Q: An aspartate sits between a tyrosine and a phenylalanine at this site on the target, a bacterial DUF2169 domain-containing protein. How does the 70-residue minibinder meet it?

Target: MKITLTPVYMDAPLVLERAGDVLTLNGTAYDFTPLPEGATLPRAAVGCDWLASDVARVDGALQLTLILPHGGHAPPRTLFPAPVIDPPDGPVPLPPFSTSVPTPATEDDTDGN

Starting design: GRLERIQRNLSAIVAYLLNQRNGKSSEEVYEEAYRVMEDEVEENVSDEKFKKESREYIHDLLDMLRKLLQ

Here is the predicted structure of the unmutated complex.
Amino acid sequence: MKITLTPVYMDAPLVLERAGDVLTLNGTAYDFTPLPEGATLPRAAVGCDWLASDVARVDGALQLTLILPHGGHAPPRTLFPAPVIDPPDGPVPLPPFSTSVPTPATEDDTDGN
Amino acid sequence: GRLERIQRNLSAIVAYLLNQRNGKSSEEVYEEAYRVMEDEVEENVSDEKFKKESREYIHDLLDMLRKLLQ
């Protein structure tokens, strides 16, 4: 399984889980088991708002692109994400939505322009 | 070619929708599969003759699947 990630600035984080050919995105399961080698499911057939590509099976492995949501302080690994290759079943680690360290609150307050 | 790809993708859509959408009738699944494939043809095929041929082929495949999956 190869999951490519496309970063998108938005307010909602993604929670991704895997069970074989089933992907669960924010609690909604999408079962790609019926997808045979060399076939492609159009995004419209899948009905998943997090999906940024069609879904294909190539050399036995699912290939798809998901939206990777991020906040205003996303670190470089979220803005330039590596693909997720053959993640184990269970929770799929994704790059963080934002950093834990906010911009100092007084920077823009002192600019006055 | 093109017709073989249409058959393969349509069959995958129907199988996915039947597996994914509990409570829908088979006919509702076939109608949705037709709409999805028709939209794909409209967006990805520029030649109007090929569009018409592709839509007719999709319709014929769905009729065959209805008979097979009864």

A: That is target Asp31. Binder Asn19 hydrogen-bonds to it, Gln20 bonds to its backbone, and Tyr16 lies against it and target Phe32, Leu41, Ala45 and Val46. All structures and outcomes here come from computation, not from measurements of affinity.

Q: What happens with Ile13→Phe + Val36→Phe + Glu40→Trp in the binder?

A: Computed binding goes down sharply. All three original residues touch target Pro42, and with aromatics there, no reliable bound arrangement emerges. Crowding is plausible, but no single replacement can be blamed.

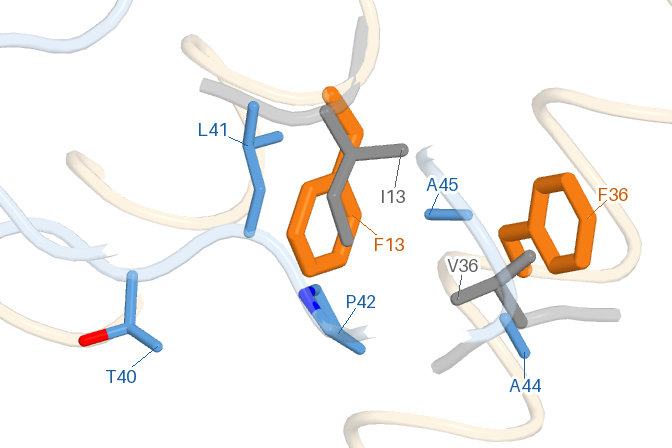
Ile13→Phe + Val36→Phe near target Pro42, Ala44 and Ala45, with old side chains gray, new ones orange and target residues blue. Each close-up shows one of several predicted models, with close polar atoms joined by dashes; a bond that most other predictions lack is treated as absent in the text.

Q: And Asn9→Asp + Tyr16→Phe + Asn44→His?

A: Predicted affinity is about unchanged, so the starting sequence remains the working design. Asp9 keeps the hydrogen bond to target Thr40's backbone. Phe16 loses the bond to target Val46 and contact with Ala45, but retains most of the packing. Binder position 44 makes no lasting contact.

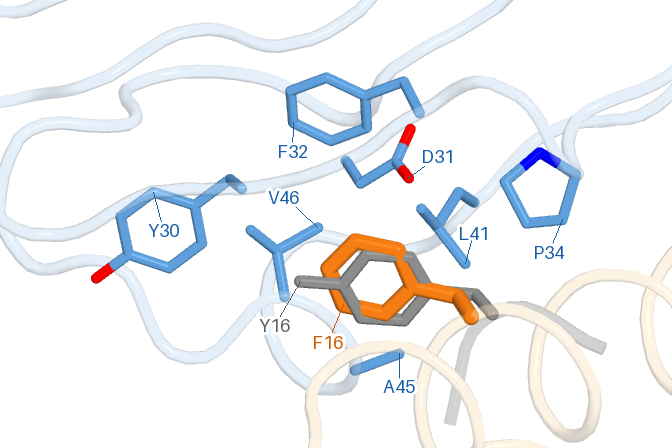
Tyr16→Phe near target Phe32, Leu41 and Val46.

Q: What about Gly1→Ser + Asn9→Asp + Glu40→His?

A: Predicted affinity increases greatly, and this becomes the working design. Ser1 has no stable contact, and Asp9 behaves like the asparagine. Glu40 lies against target Pro42 and near the similarly charged Asp54, whereas His40 just grazes Pro42. Relief of that repulsion is a likely explanation, though it isn't isolated. The gain comes despite binder Tyr16 losing its hydrogen bond and Val36 losing contact with target Pro42.

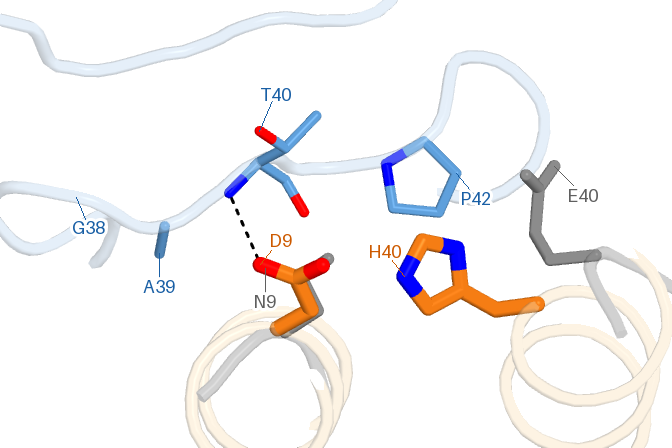
Asn9→Asp + Glu40→His near target Thr40 and Pro42.

Q: How does Arg8→Lys + Tyr16→Trp + Gln20→His fare?

A: Computed binding goes down. Trp16 adds hydrogen bonds to the target backbone, but Lys8 gives up packing against target Gly38 and Ala39, and His20 lacks glutamine's bond to target Ala29. Binder Asn19 also loses its contacts. Those losses may outweigh what the larger ring adds.

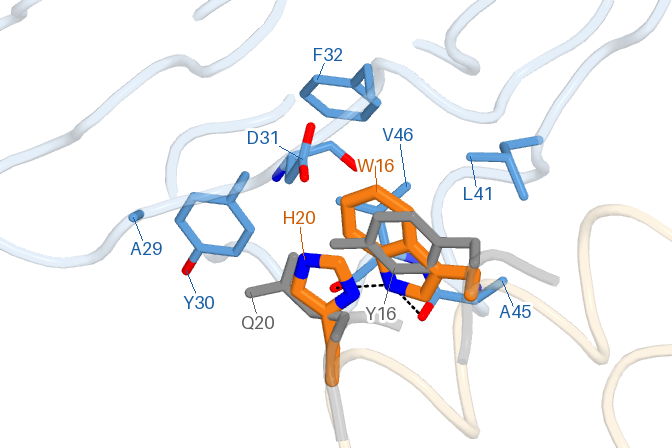
Tyr16→Trp + Gln20→His near target Ala29, Asp31 and Val46.

Q: And Asn19→Lys + Gln20→Asn + Asn22→His?

A: Computed binding goes up, and all three join the working design. Lys19 trades a hydrogen bond to target Asp31 for packing against it, where a positive charge may help. Asn20 still bonds to Asp31's backbone but not to Ala29's. His22, at a previously unengaged loop position, takes over that bond and rests against target Tyr30, which may usefully extend the interface.

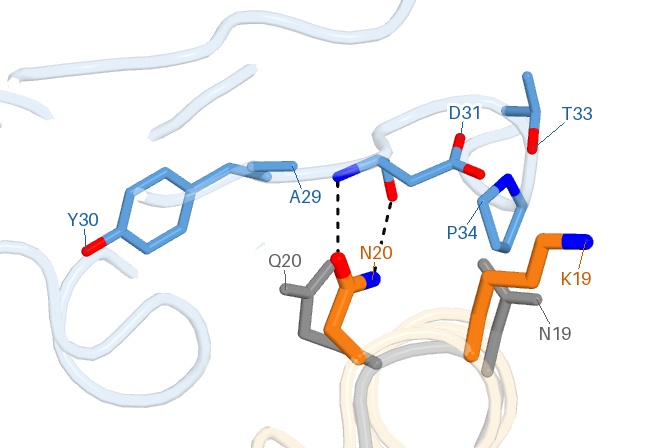
Asn19→Lys + Gln20→Asn near target Ala29, Asp31 and Pro34.

Q: What does Asp9→Asn + Tyr16→Phe + Lys19→Asn do?

A: It brings a large decrease in predicted affinity. Asn19 recovers its bond to target Asp31, but binder His22 loses both contacts, and Asn9 and Phe16 pack less extensively. Since an earlier step tolerates swaps between these same residues at 9 and 16, losing the lysine is the leading suspect.

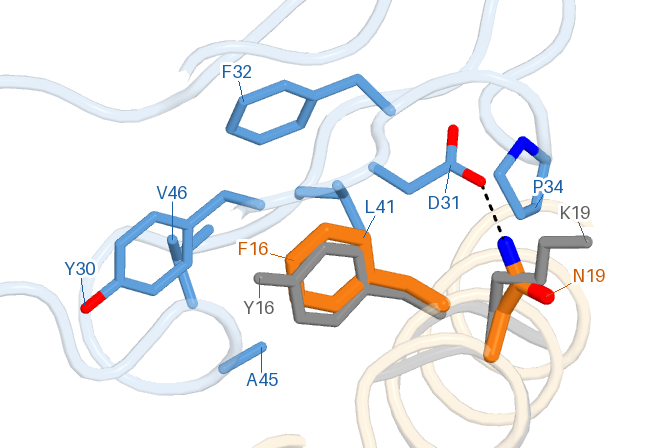
Tyr16→Phe + Lys19→Asn near target Asp31, Phe32 and Pro34.

Q: What about Tyr16→Phe + Lys19→Ala + Val36→Ile?

A: Computed binding goes far down. Phe16 keeps its partners and Ile36 adds target Pro42, but little Ala19 leaves target Asp31 and only brushes Pro34. Binder His22 disengages again, suggesting that Lys19 helps seat the neighboring loop.

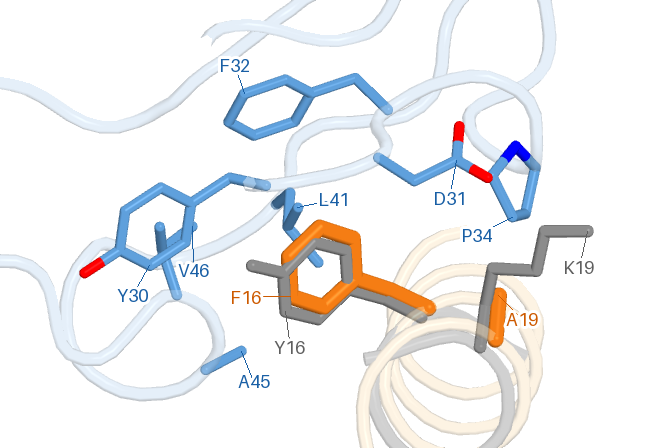
Tyr16→Phe + Lys19→Ala near target Asp31, Phe32 and Pro34.

Q: And Tyr16→Phe + Lys52→Arg + Tyr57→Phe?

A: Predicted affinity holds about level, and the working design stays. Phe16 keeps the ring's contacts and adds target Tyr30, so the hydroxyl looks dispensable. Positions 52 and 57, on the binder's third helix, don't steadily engage the target.

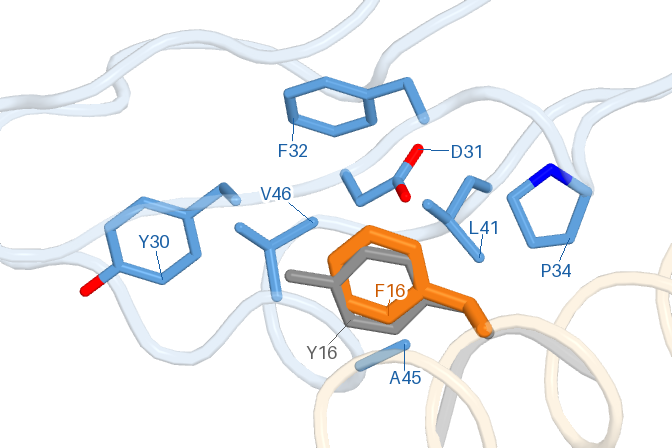
Tyr16→Phe near target Tyr30, Phe32 and Leu41.

Q: How about Val14→Ala + Tyr16→Phe + Phe50→Ile?

A: Computed binding hardly moves, and nothing is carried forward. Phe16 packs as in the previous step, while binder positions 14 and 50 have no persistent target contact before or after.

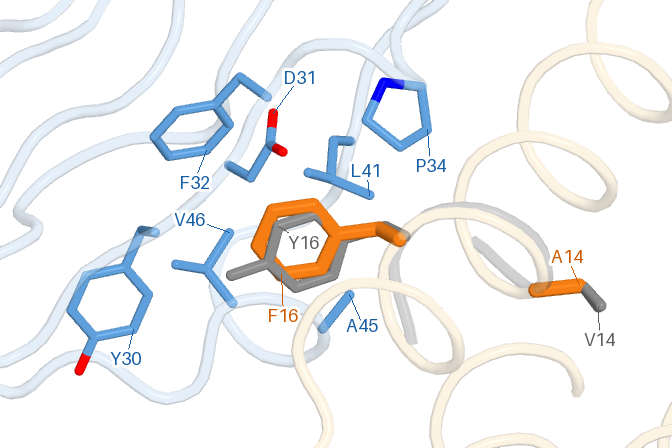
Val14→Ala + Tyr16→Phe with target Tyr30, Phe32 and Val46.

Q: What comes of Asp9→Met + Val36→Gln + His40→Leu?

A: Predicted affinity decreases steeply. Met9 touches target Pro42 but abandons Thr40 and its backbone hydrogen bond. Leu40 still meets Pro42, and Gln36 gains bonds to the backbone of target Ala44 and Ala45. Losing the polar anchor at 9 may be costly, as may burying a glutamine; this step can't separate them.

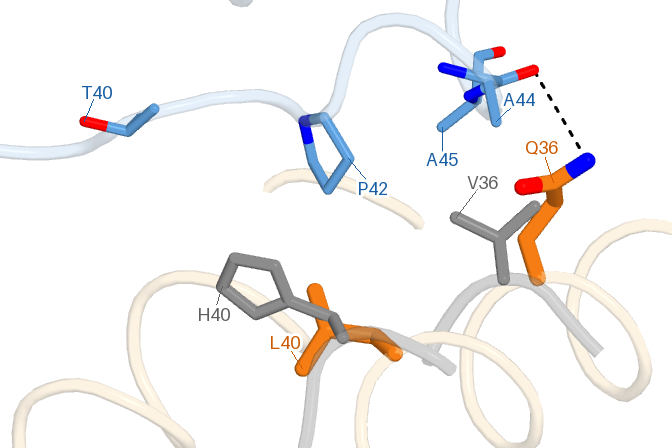
Val36→Gln + His40→Leu near target Pro42, Ala44 and Ala45.

Q: And Arg8→Ala + Ile13→Leu + Leu17→Val?

A: Computed binding goes down a long way. Ala8 loses target Pro36 and scarcely reaches Ala39. Leu13 shifts from target Ala45 to Leu41, and binder residues 16 and 17 lose Ala45 too. Thinner packing along the first helix probably contributes.

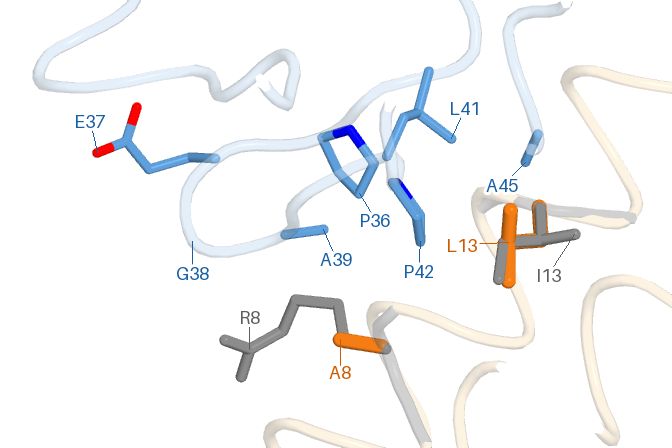
Arg8→Ala + Ile13→Leu near target Pro36, Ala39 and Ala45.

Q: What about Arg8→Leu + Ala15→Leu + Tyr16→Phe?

A: There is little change in predicted affinity, so the working design stands. Leu8 covers target Pro36 and Ala39 as arginine does, suggesting that reach matters more there than charge. Leu15 meets target Pro34 more fully and Phe16 keeps its packing, without a net gain.

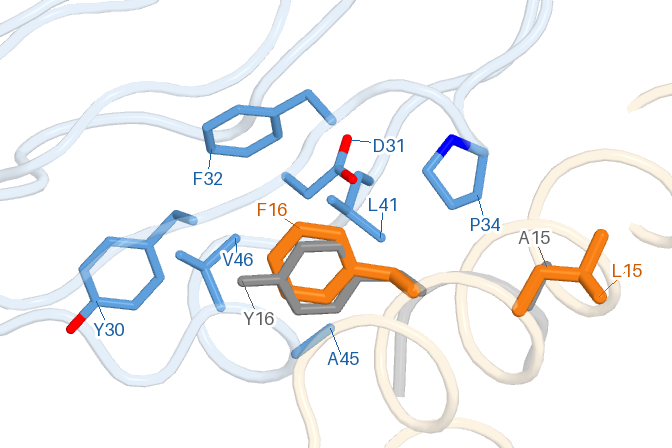
Ala15→Leu + Tyr16→Phe near target Phe32 and Pro34.

Q: How does Arg5→Asp + Tyr16→Phe + Val36→Ile turn out?

A: Predicted affinity decreases. The replaced residues' contacts don't explain it: position 5 has no stable partner, Phe16 keeps its own, and Ile36 adds target Pro42. Elsewhere, binder His22 lets go of target Ala29 and Tyr30, which may matter.

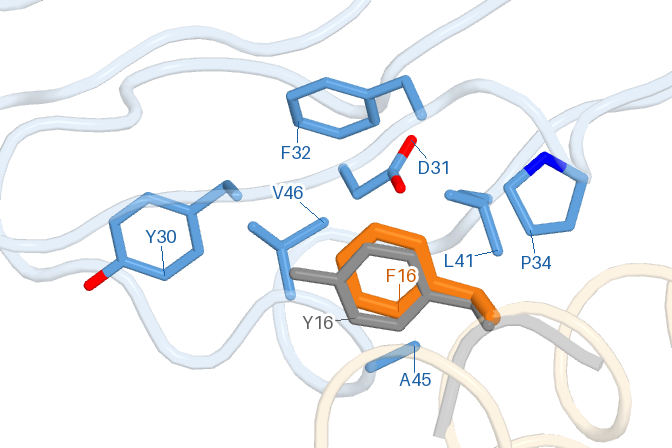
Tyr16→Phe near target Tyr30, Asp31 and Phe32.

Q: And Ala12→Gln + Ile13→Met + His22→Phe?

A: Computed binding goes down heavily. Met13 keeps isoleucine's partners, but the Phe22 ring cannot hydrogen-bond to target Ala29. Gln12 presses against target Leu35, Pro36, Ala39 and Leu41, which alanine only skims, and binder Asp9 loses target Thr40. The added bulk may be wedging the helix away.

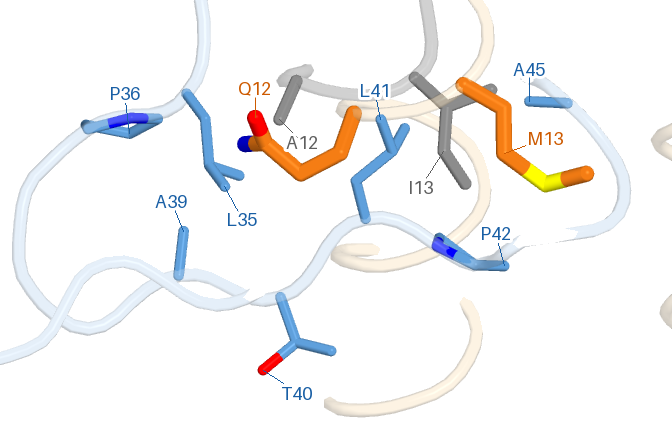
Ala12→Gln + Ile13→Met near target Leu35, Leu41 and Pro42.

Q: What does Arg8→Tyr + Ala12→Ile + Asn20→Tyr give?

A: A large decrease in predicted affinity, with no dependable model of the complex from which to read new contacts. Binder Ala12 is closely surrounded by target residues, so isoleucine may not fit, though either tyrosine could also be responsible.

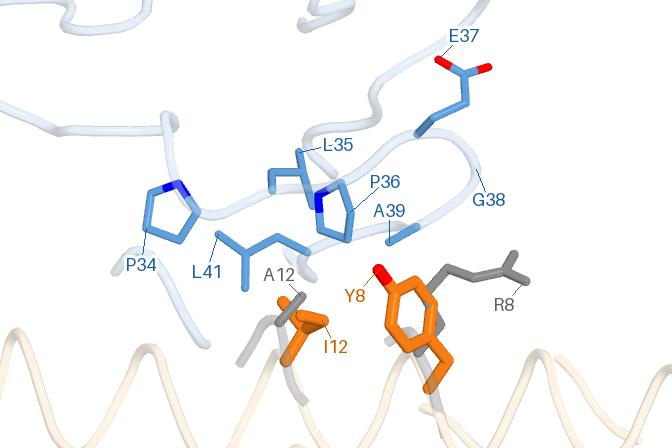
Arg8→Tyr + Ala12→Ile with target Pro36, Ala39 and Leu41.

Q: And Tyr16→Met + Asn20→Gly + Glu32→Asp?

A: Computed binding goes down sharply. Met16 loses target Ala45, Gly20 leaves target Asp31, and binder Asp32 gives up a faint contact with target Ala44 and Ala45. Binder Arg8 also loses its packing, and His22 its hydrogen bond. A missing ring and a floppier loop could both contribute.

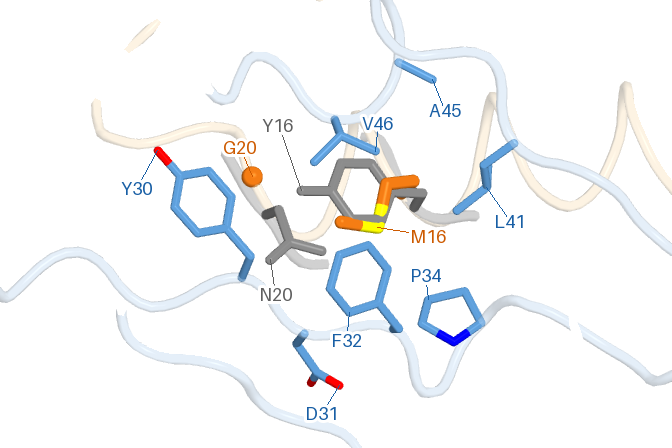
Tyr16→Met + Asn20→Gly near target Asp31, Phe32 and Ala45.

Q: Which design comes out best overall?

A: The one carrying Gly1→Ser + Asn9→Asp + Asn19→Lys + Gln20→Asn + Asn22→His + Glu40→His. Its predicted affinity is far above the starting design's, and its interface is modelled with confidence.

Final design: SRLERIQRDLSAIVAYLLKNRHGKSSEEVYEEAYRVMEDHVEENVSDEKFKKESREYIHDLLDMLRKLLQ

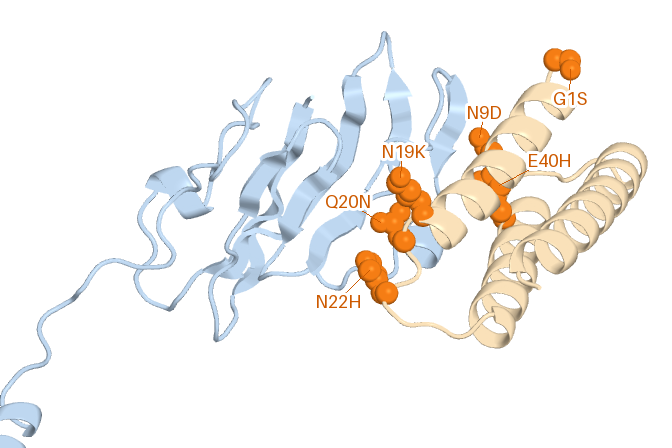
The final complex, with the target pale blue, the binder pale orange and side chains that differ from the start as orange spheres.

Q: So what does this target want from a binder?

A: The predictions favor a helix that combines nonpolar packing with hydrogen bonds to the target's backbone. At its center is a ring at 16, tyrosine or phenylalanine, against target Phe32, Leu41 and Val46. Around it go a side chain with reach at 8, such as arginine or leucine, a short polar residue at 9 for target Thr40, a small one at 12, and Ile13 and Val36 over target Ala45.

Near target Asp31, they favor Lys19, followed by a loop in which Asn20 and His22 bond to the target strand. They argue against shortening 19, dislodging that loop, crowding target Pro42 with aromatics, or placing an acid at binder position 40 near target Asp54. Because the replacements come in groups, each single-position preference remains an inference.